The target was ribosomal-protein-S18p-alanine acetyltransferase from a hydrothermal vent metagenome: MSAVLDSNRNGFSPMRMSDIEEIMEIELSLYDYPWTKSIFADCIQVGYSCWAYIQNYQIQAYCVLSAGAGEAHILTLCVHKDFQRQGIGKLLLEHLIDLAKDHRAEVLLLEVRPSNVSAVHLYHNYGFNEVGARKAYYPAKDGREDALIMALDLTFD

The starting design was a 63-residue minibinder: DEEEERLVRELIDLIREVMRSKRNGDDDTEELKRRITEVIDKLYKYRPFGFLPEKGVPRRVAV

Predicted starting complex, target first:
Amino acid sequence: MSAVLDSNRNGFSPMRMSDIEEIMEIELSLYDYPWTKSIFADCIQVGYSCWAYIQNYQIQAYCVLSAGAGEAHILTLCVHKDFQRQGIGKLLLEHLIDLAKDHRAEVLLLEVRPSNVSAVHLYHNYGFNEVGARKAYYPAKDGREDALIMALDLTFD
Amino acid sequence: DEEEERLVRELIDLIREVMRSKRNGDDDTEELKRRITEVIDKLYKYRPFGFLPEKGVPRRVAV
């Protein structure tokens, strides 16, 4: 018997394969070009750091971090649309920074749409800087949008 | 493994150089940024199954 112990997952919890169905409901509600269920499953199976943020028995947010030989990369960071702009994105970012440090990363990387002004602002507030770009990386309604590549130097105090 | 480690060291050094240049008021960092992007692309060859860029699924954030 452990279902009761497992069902009380308030806060940050490692993402399980059984979470993916609920995550896909959120994913489909947020994106015109969502990740697929198999992409989330692959992330778990290859051993990326995959996390859900759970409150009141509901996944409110999720994230995936890839950590390599001294660098880490945020692959996704998503907050359920009903819970956005309530500071949960900040909590996830702080969690990812801690995870990157636990993996001994010296730098934390991400891509973001320049038009996602709130996310760019959040990252600047945490000390991320623009370090590159990817032309036409993101699909958009009338063509494509470049990605901004941002980095946080984890060795600064 | 050794090549991956060398690429990571180069990436970190380049990122620090961009940040140092910005602090010093030097706005001409575009060549550094192009090199950073190239090194990141080389590092993704070491990721399991060539995740995301080769599948056409971008990394993204919704906050």

All structures and outcomes described here were computed, and none was measured. The binder's two helices lay across a target sheet bearing Val107, Leu109, Val131 and Ile149. A long binder loop then passed target Tyr48 and Trp35, ending in a short strand paired with target Leu75 to Val79. Each variant was made from, and compared with, the working design, meaning the best one up to that point.

The first variant was R23L/I40K/A62I. Binder Arg23 had no stable partner, Ile40 in the second helix rested on target Leu109 and Ile149, and strand residue Ala62 bonded to target Tyr31, Leu77 and Val79. For these swaps, predicted binding was about steady, and they were not kept. Lys40 reached target His73 and Glu111 but sat near the like charge of Arg134, while Ile62 lost its strand pairing. Gains and losses may have cancelled.

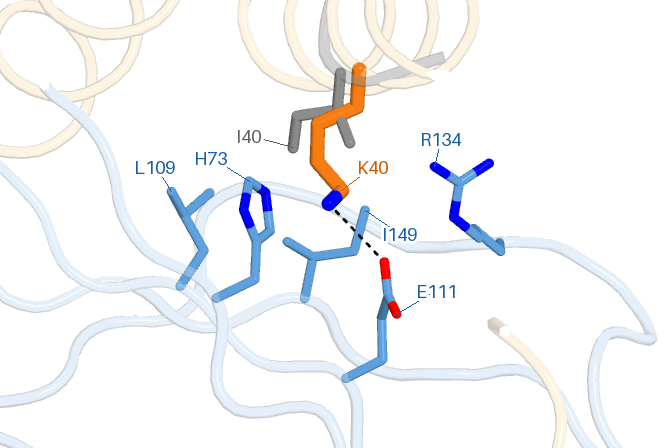
I40K near target His73, Glu111 and Arg134, with the old side chain gray, the new one orange and target residues blue. These views use one predicted model apiece and draw its polar contacts as dashes; the text follows the consensus of the predictions, so the two can differ.

In K22P/V57Q, binder Lys22 had only grazed target Asn129 and Glu130, and loop residue Val57 had lain against target Trp35 and Ile39. When these swaps were made, predicted binding stayed roughly put, and the starting design remained. Gln57 covered the same two residues, suggesting that this contact did not require a purely nonpolar side chain.

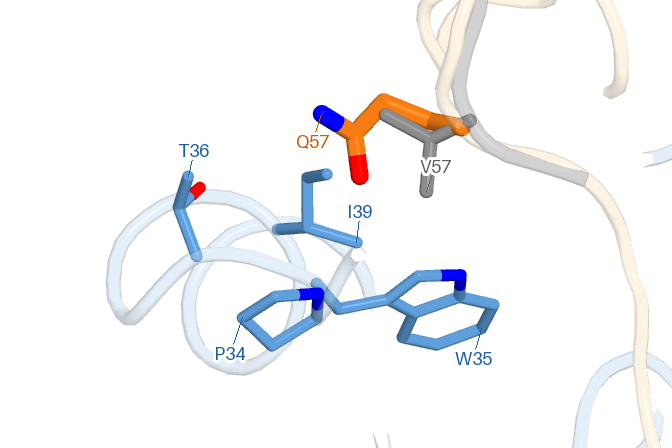
V57Q beside target Trp35 and Ile39.

L11Y/R47T replaced Leu11, at the fringe of target Leu109, and loop residue Arg47, which bonded to target Ser66 and Glu71. The variant's predicted affinity decreased. Tyr11 settled against target Leu109, but Thr47 made neither of the arginine's bonds. A short, neutral side chain probably could not replace the salt bridge.

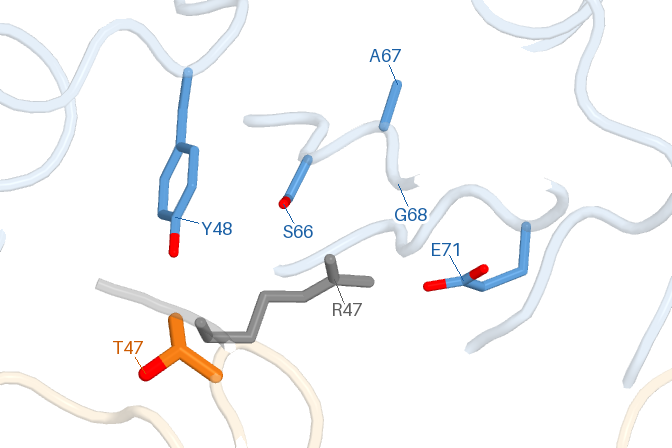
R47T near target Tyr48, Ser66 and Glu71.

Before R16E/I40R/F49L, binder Arg16 formed salt bridges with target Glu106 and Asp153, Ile40 lay on the target sheet, and Phe49 touched target Asp42 and Val46. For this combination, predicted binding was lower. Glu16 now faced two acids, making repulsion a likely cause. Arg40 paired with target Glu111 and Leu49 broadened its packing, evidently without compensating.

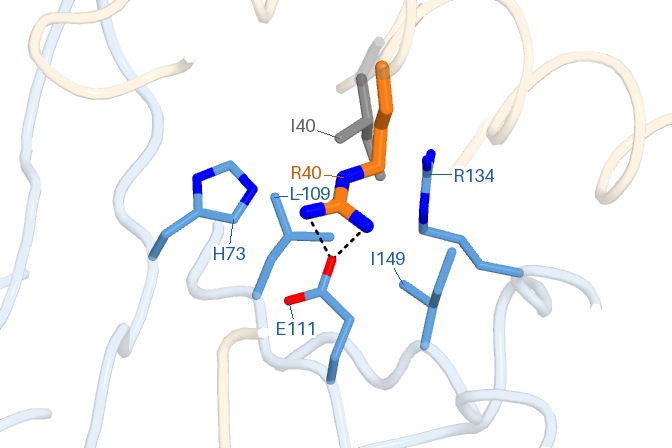
I40R among target His73, Glu111 and Ile149.

K33Q/F49L/P53I changed Lys33, which lay on target Val131 and Gly132, and two loop residues: Phe49, on target Asp42 and Val46, and the unengaged Pro53. With these swaps, predicted binding went up, and the variant became the working design. Gln33 added a hydrogen bond to the backbone of target Gly132, Leu49 extended to target Cys43 and Tyr48, and Ile53 met target His73. A closer-fitting loop may have helped, although no swap was tested alone.

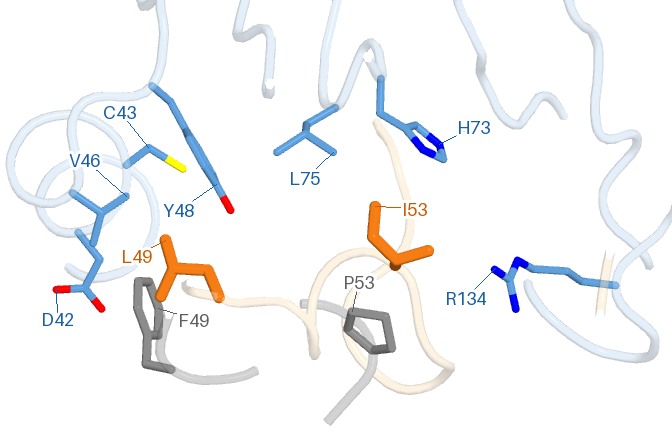
F49L and P53I near target Val46, Tyr48 and His73, with the old binder laid onto the new pose.

L49A/R60K altered Leu49, on the patch around target Val46, and strand residue Arg60, which lay against target Tyr31, Trp35 and Thr76 and bonded to the Tyr33 backbone. The variant's modelled affinity decreased. Ala49 made only a backbone bond to target Tyr48. Lys60 paired with target Glu27 but lost the Tyr33 bond. Either the emptied patch or the loss of arginine's broad hydrogen-bonding group could have been responsible.

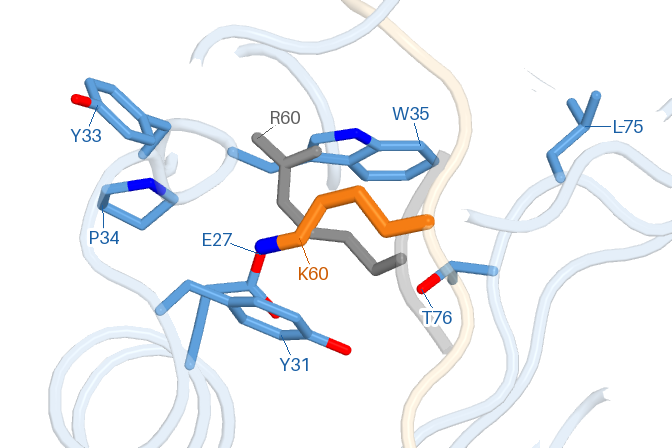
R60K among target Glu27, Tyr31, Tyr33 and Trp35.

L49K/V63E placed charges at that same Leu49 and at terminal Val63, which touched target Ser118 and the Arg85 backbone. For this pair, predicted binding was lower. Lys49 held no lasting contact, and Glu63 merely skimmed the surface. Both sites appeared to prefer nonpolar groups, which cost less to withdraw from water.

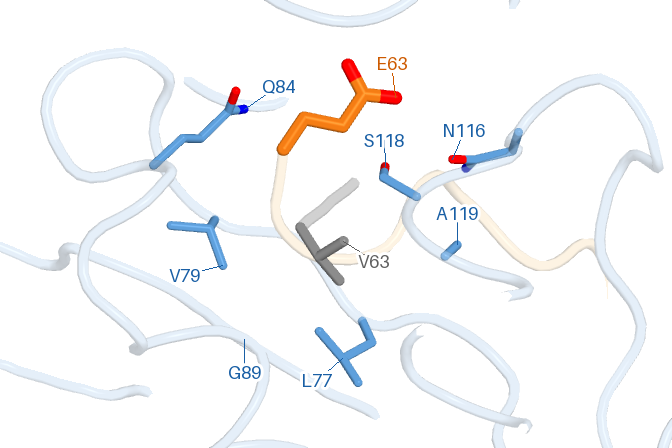
V63E near target Gly89, Asn116 and Ser118.

In I15L/R47K/P48I, binder Ile15 had covered target Val107, Leu109, Val131 and Ala151, Arg47 had paired with target Glu71, and Pro48 had rested on target Val46 and Tyr48. Once the swaps were made, predicted binding went down sharply. Leu15 lost target Leu109, Lys47 lost the salt bridge despite its charge, and Ile48 moved to target Ala67, Gly68 and Glu71. The loop may have needed proline's rigid ring to hold its course.

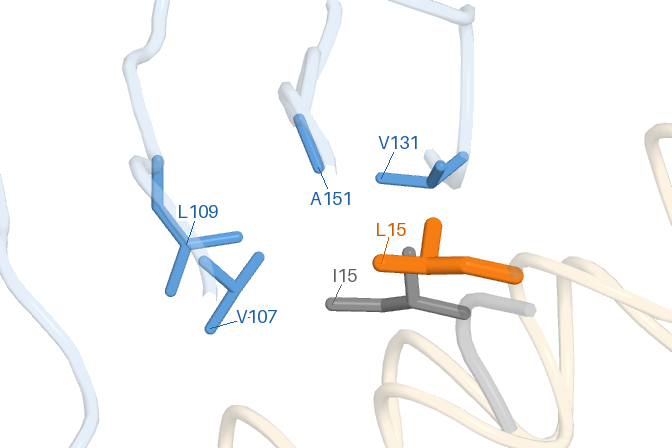
I15L against target Val107, Leu109, Val131 and Ala151.

Y44S/E54M/K55W/R59H replaced Tyr44, bonded to target His73; Glu54 and Lys55, both brushing target Tyr137; and Arg59, which met target Leu75 and Glu111. The variant's predicted affinity was roughly maintained, and it was not adopted. Of the new residues, only His59 held a contact, with target Leu75. The contacts did not explain why losing a hydrogen bond and a salt bridge cost so little.

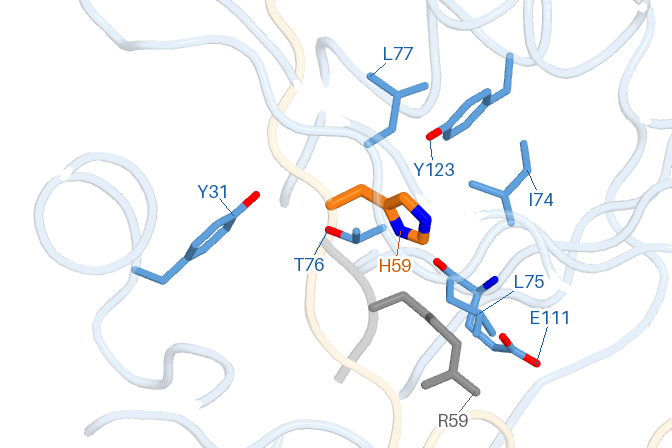
R59H near target Leu75 and Glu111, with the old binder laid onto the new pose.

M19I/V61T changed Met19, on target Asn129, Ala151 and Leu152, and strand residue Val61, on target Tyr123. For these swaps, predicted binding was higher, and both were carried forward. Thr61 hydrogen-bonded to target Tyr123 and also touched Ala119, whereas Ile19 retained only target Asn129. Threonine offers a hydroxyl on a valine-like frame, a plausible benefit, though binder Arg23 and Ile40 also gained packing.

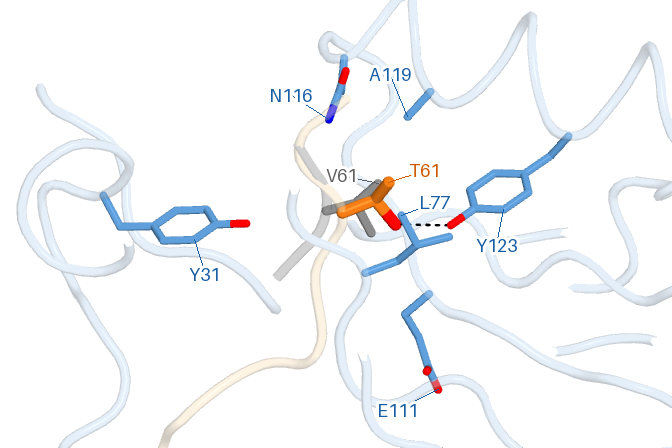
V61T beside target Asn116, Ala119 and Tyr123.

V57L/P58L/R59G/V63L flanked the binder strand. Val57 had touched target Trp35 and Ile39, Pro58 target Tyr137 and Tyr138, Arg59 target Leu75 and Glu111 near Arg134, and Val63 the pocket around target Ala119. With these swaps, predicted binding went up, giving a new working design. Leu58 took over the packing against target Leu75 and Glu111, Gly59 paired with the Leu75 backbone, and Leu63 bonded to the target Arg85 backbone while touching Ala119 and Leu122. Glycine's flexibility may have extended the strand pairing, but the contributions could not be separated.

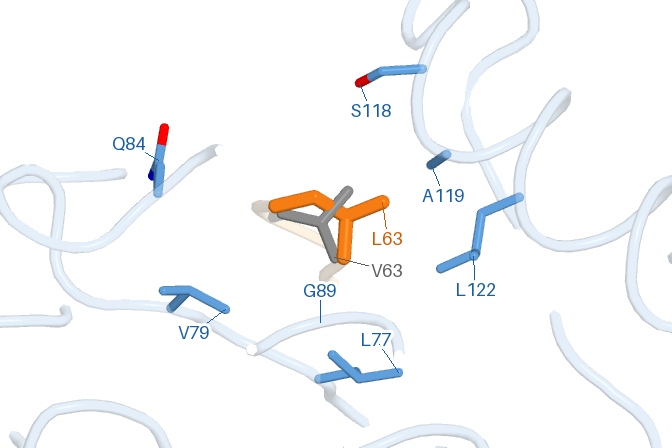
V63L near target Gly89, Ala119 and Leu122.

K22P/P48G replaced Lys22, now bonded to the target Glu130 backbone, and Pro48, on target Val46 and Tyr48. The variant's predicted affinity decreased. Neither new residue engaged the target, and binder Leu49 lost target Asp42 and Cys43. Since K22P had been tolerated in an earlier setting, loosening of the loop by glycine seemed the likelier cause.

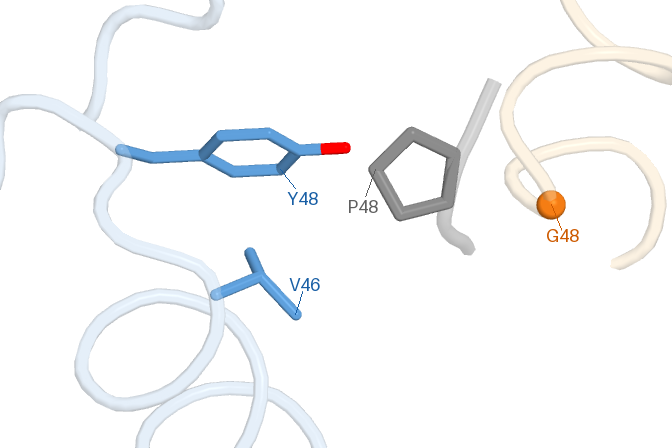
P48G beside target Val46 and Tyr48.

In L43P/L58G/R60L, binder Leu43 had touched target Glu71, Leu58 had covered target Leu75, Glu111 and Tyr137, and Arg60 had reached past target Tyr31 and Trp35 to Glu27. For this set, predicted binding was much lower. Pro43 disengaged, Gly58 kept only a backbone bond, and Leu60 retained the aromatic packing without the bonds to target Glu27 and Tyr33. Besides these losses, proline may have distorted the second helix.

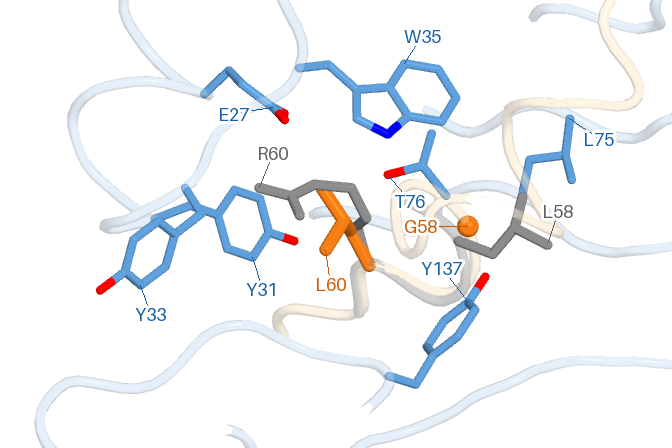
R60L and L58G near target Glu27, Trp35, Leu75 and Tyr137.

D41E/L49F/R60E involved Asp41, paired with target Arg134; Leu49, on the target Val46 patch; and Arg60, paired with target Glu27. When they were swapped, predicted binding went down steeply. Glu41 and Phe49 preserved their partners, but Glu60 turned to target Arg113 and lost its backbone pairing with Leu75 and Leu77. The reversed charge probably unseated the strand.

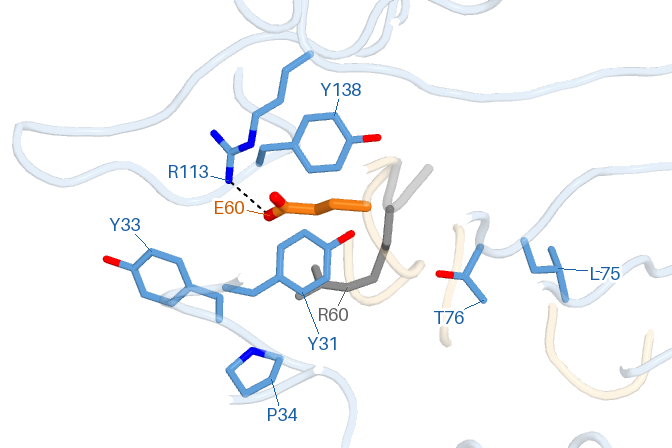
R60E among target Tyr31, Arg113 and Tyr138.

I12Y/I19H/P48V changed Ile12, nestled against target Gly70, Glu106 and Val107; Ile19, on target Asn129; and Pro48, on target Val46 and Tyr48. The variant's computed affinity decreased greatly. Tyr12 shifted toward target Thr155, His19 scarcely made contact, and Val48 moved to target Leu75. Binder Arg16 also lost its bridge to target Glu106, suggesting that both helix and loop were displaced.

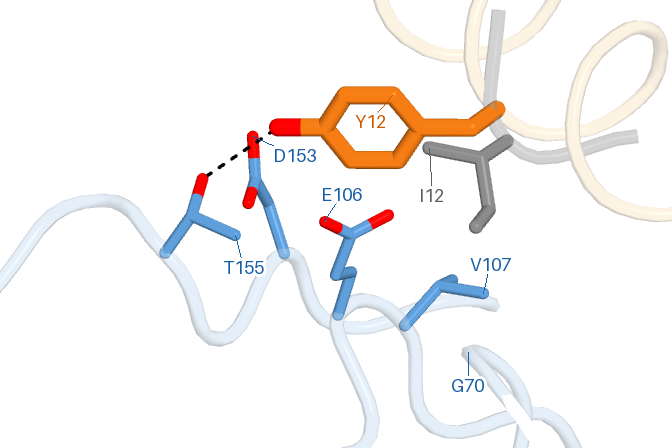
I12Y near target Glu106, Val107 and Thr155.

Before L52F/L58V/R60V, binder Leu52 made only glancing contacts, Leu58 covered target Leu75, Glu111 and Tyr137, and Arg60 occupied its site beside target Glu27. For these swaps, predicted binding was lower. Phe52 gained target Trp35 and Ile39, but Val58 lost target Glu111, and Val60 lost target Glu27, Tyr33, Trp35 and Leu75. The valines were probably too short for these sites.

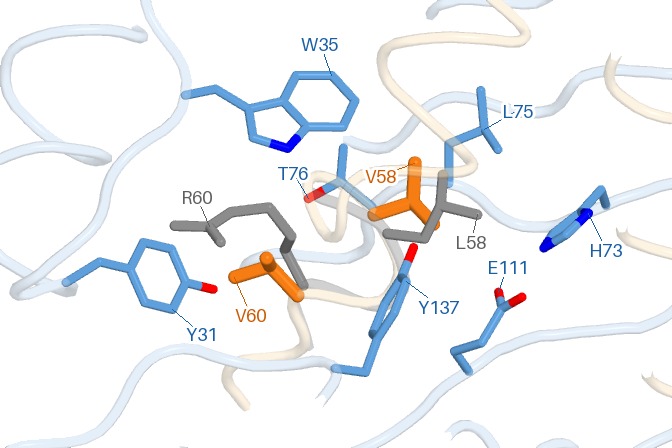
R60V and L58V near target Tyr31, Trp35, Leu75 and Tyr137.

L11F/Q33V/D41M/R60L replaced the lightly engaged Leu11 along with Gln33, Asp41 and Arg60, which bonded to target Gly132, Arg134 and Glu27, respectively. With these changes, predicted binding went down markedly. Phe11 reached target Leu109 and Leu60 stayed against the aromatic rings, but those polar bonds all disappeared. Nonpolar contact apparently could not substitute for them.

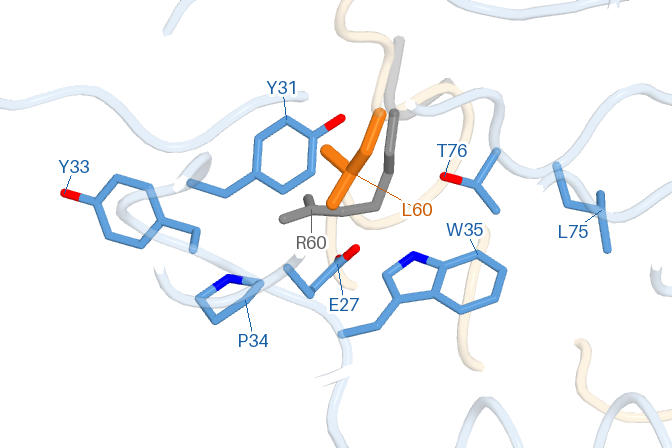
R60L among target Glu27, Tyr31, Pro34 and Trp35.

Y44F/F51W/L52A/R60I altered Tyr44, bonded to target His73; Phe51, on target Ile39; the peripheral Leu52; and Arg60, bonded to target Glu27 and Tyr33. The variant's predicted affinity decreased. Phe44 and Ile60 kept packing but lost their side-chain bonds, while Trp51 and Ala52 had no settled partners. The result again fitted a preference for arginine at position 60, although that residue was never changed alone.

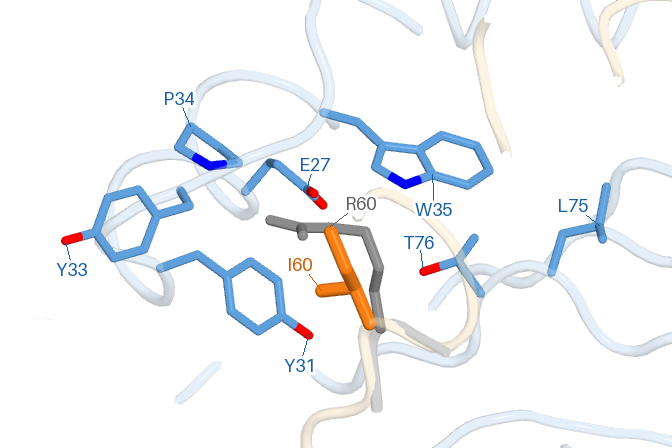
R60I among target Glu27, Tyr31, Tyr33 and Trp35.

The best design overall, predicted to bind far better than the start and with a confidently modelled interface, carried M19I/K33Q/F49L/P53I/V57L/P58L/R59G/V61T/V63L: DEEEERLVRELIDLIREVIRSKRNGDDDTEELQRRITEVIDKLYKYRPLGFLIEKGLLGRTAL

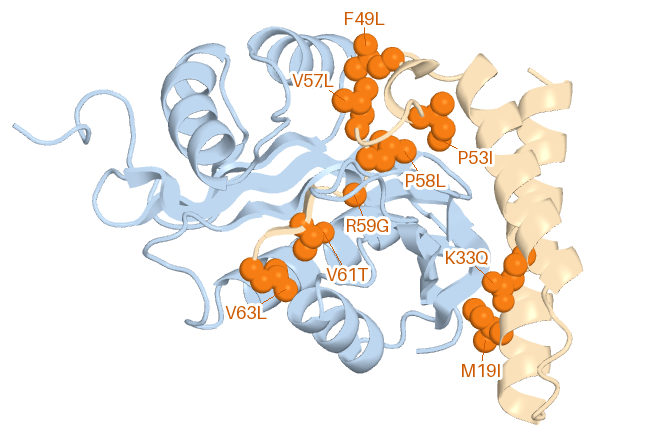
The final complex, with the target pale blue, the binder pale orange and side chains that differ from the start as orange spheres.

Taken together, the predictions favored a binder strand paired with target Leu75 to Val79. Binder Arg60 suited this site by laying its long side chain against target Tyr31 and Trp35 while reaching Glu27. Around it, the favored binder combination was leucine at 58, glycine at 59, a small hydroxyl-bearing residue at 61, alanine at 62 and a nonpolar residue at 63. In the loop, the predictions favored Arg47 opposite target Glu71, followed by rigid Pro48 and aliphatic Leu49 over target Val46 and Tyr48. On the helices, they favored compact nonpolar residues at 12 and 15, bordered by Arg16 facing target Glu106 and Asp153, Gln33 at the target backbone, and an acid at 41 facing target Arg134.

Binder positions 54, 55 and 57 appeared more permissive. Predicted binding fell in every variant that replaced Arg47, Pro48 or Arg60, placed an acid at 16 or 63, or put alanine or lysine at 49. Because swaps always came in groups, these preferences remained inferences, best supported where several different variants agreed.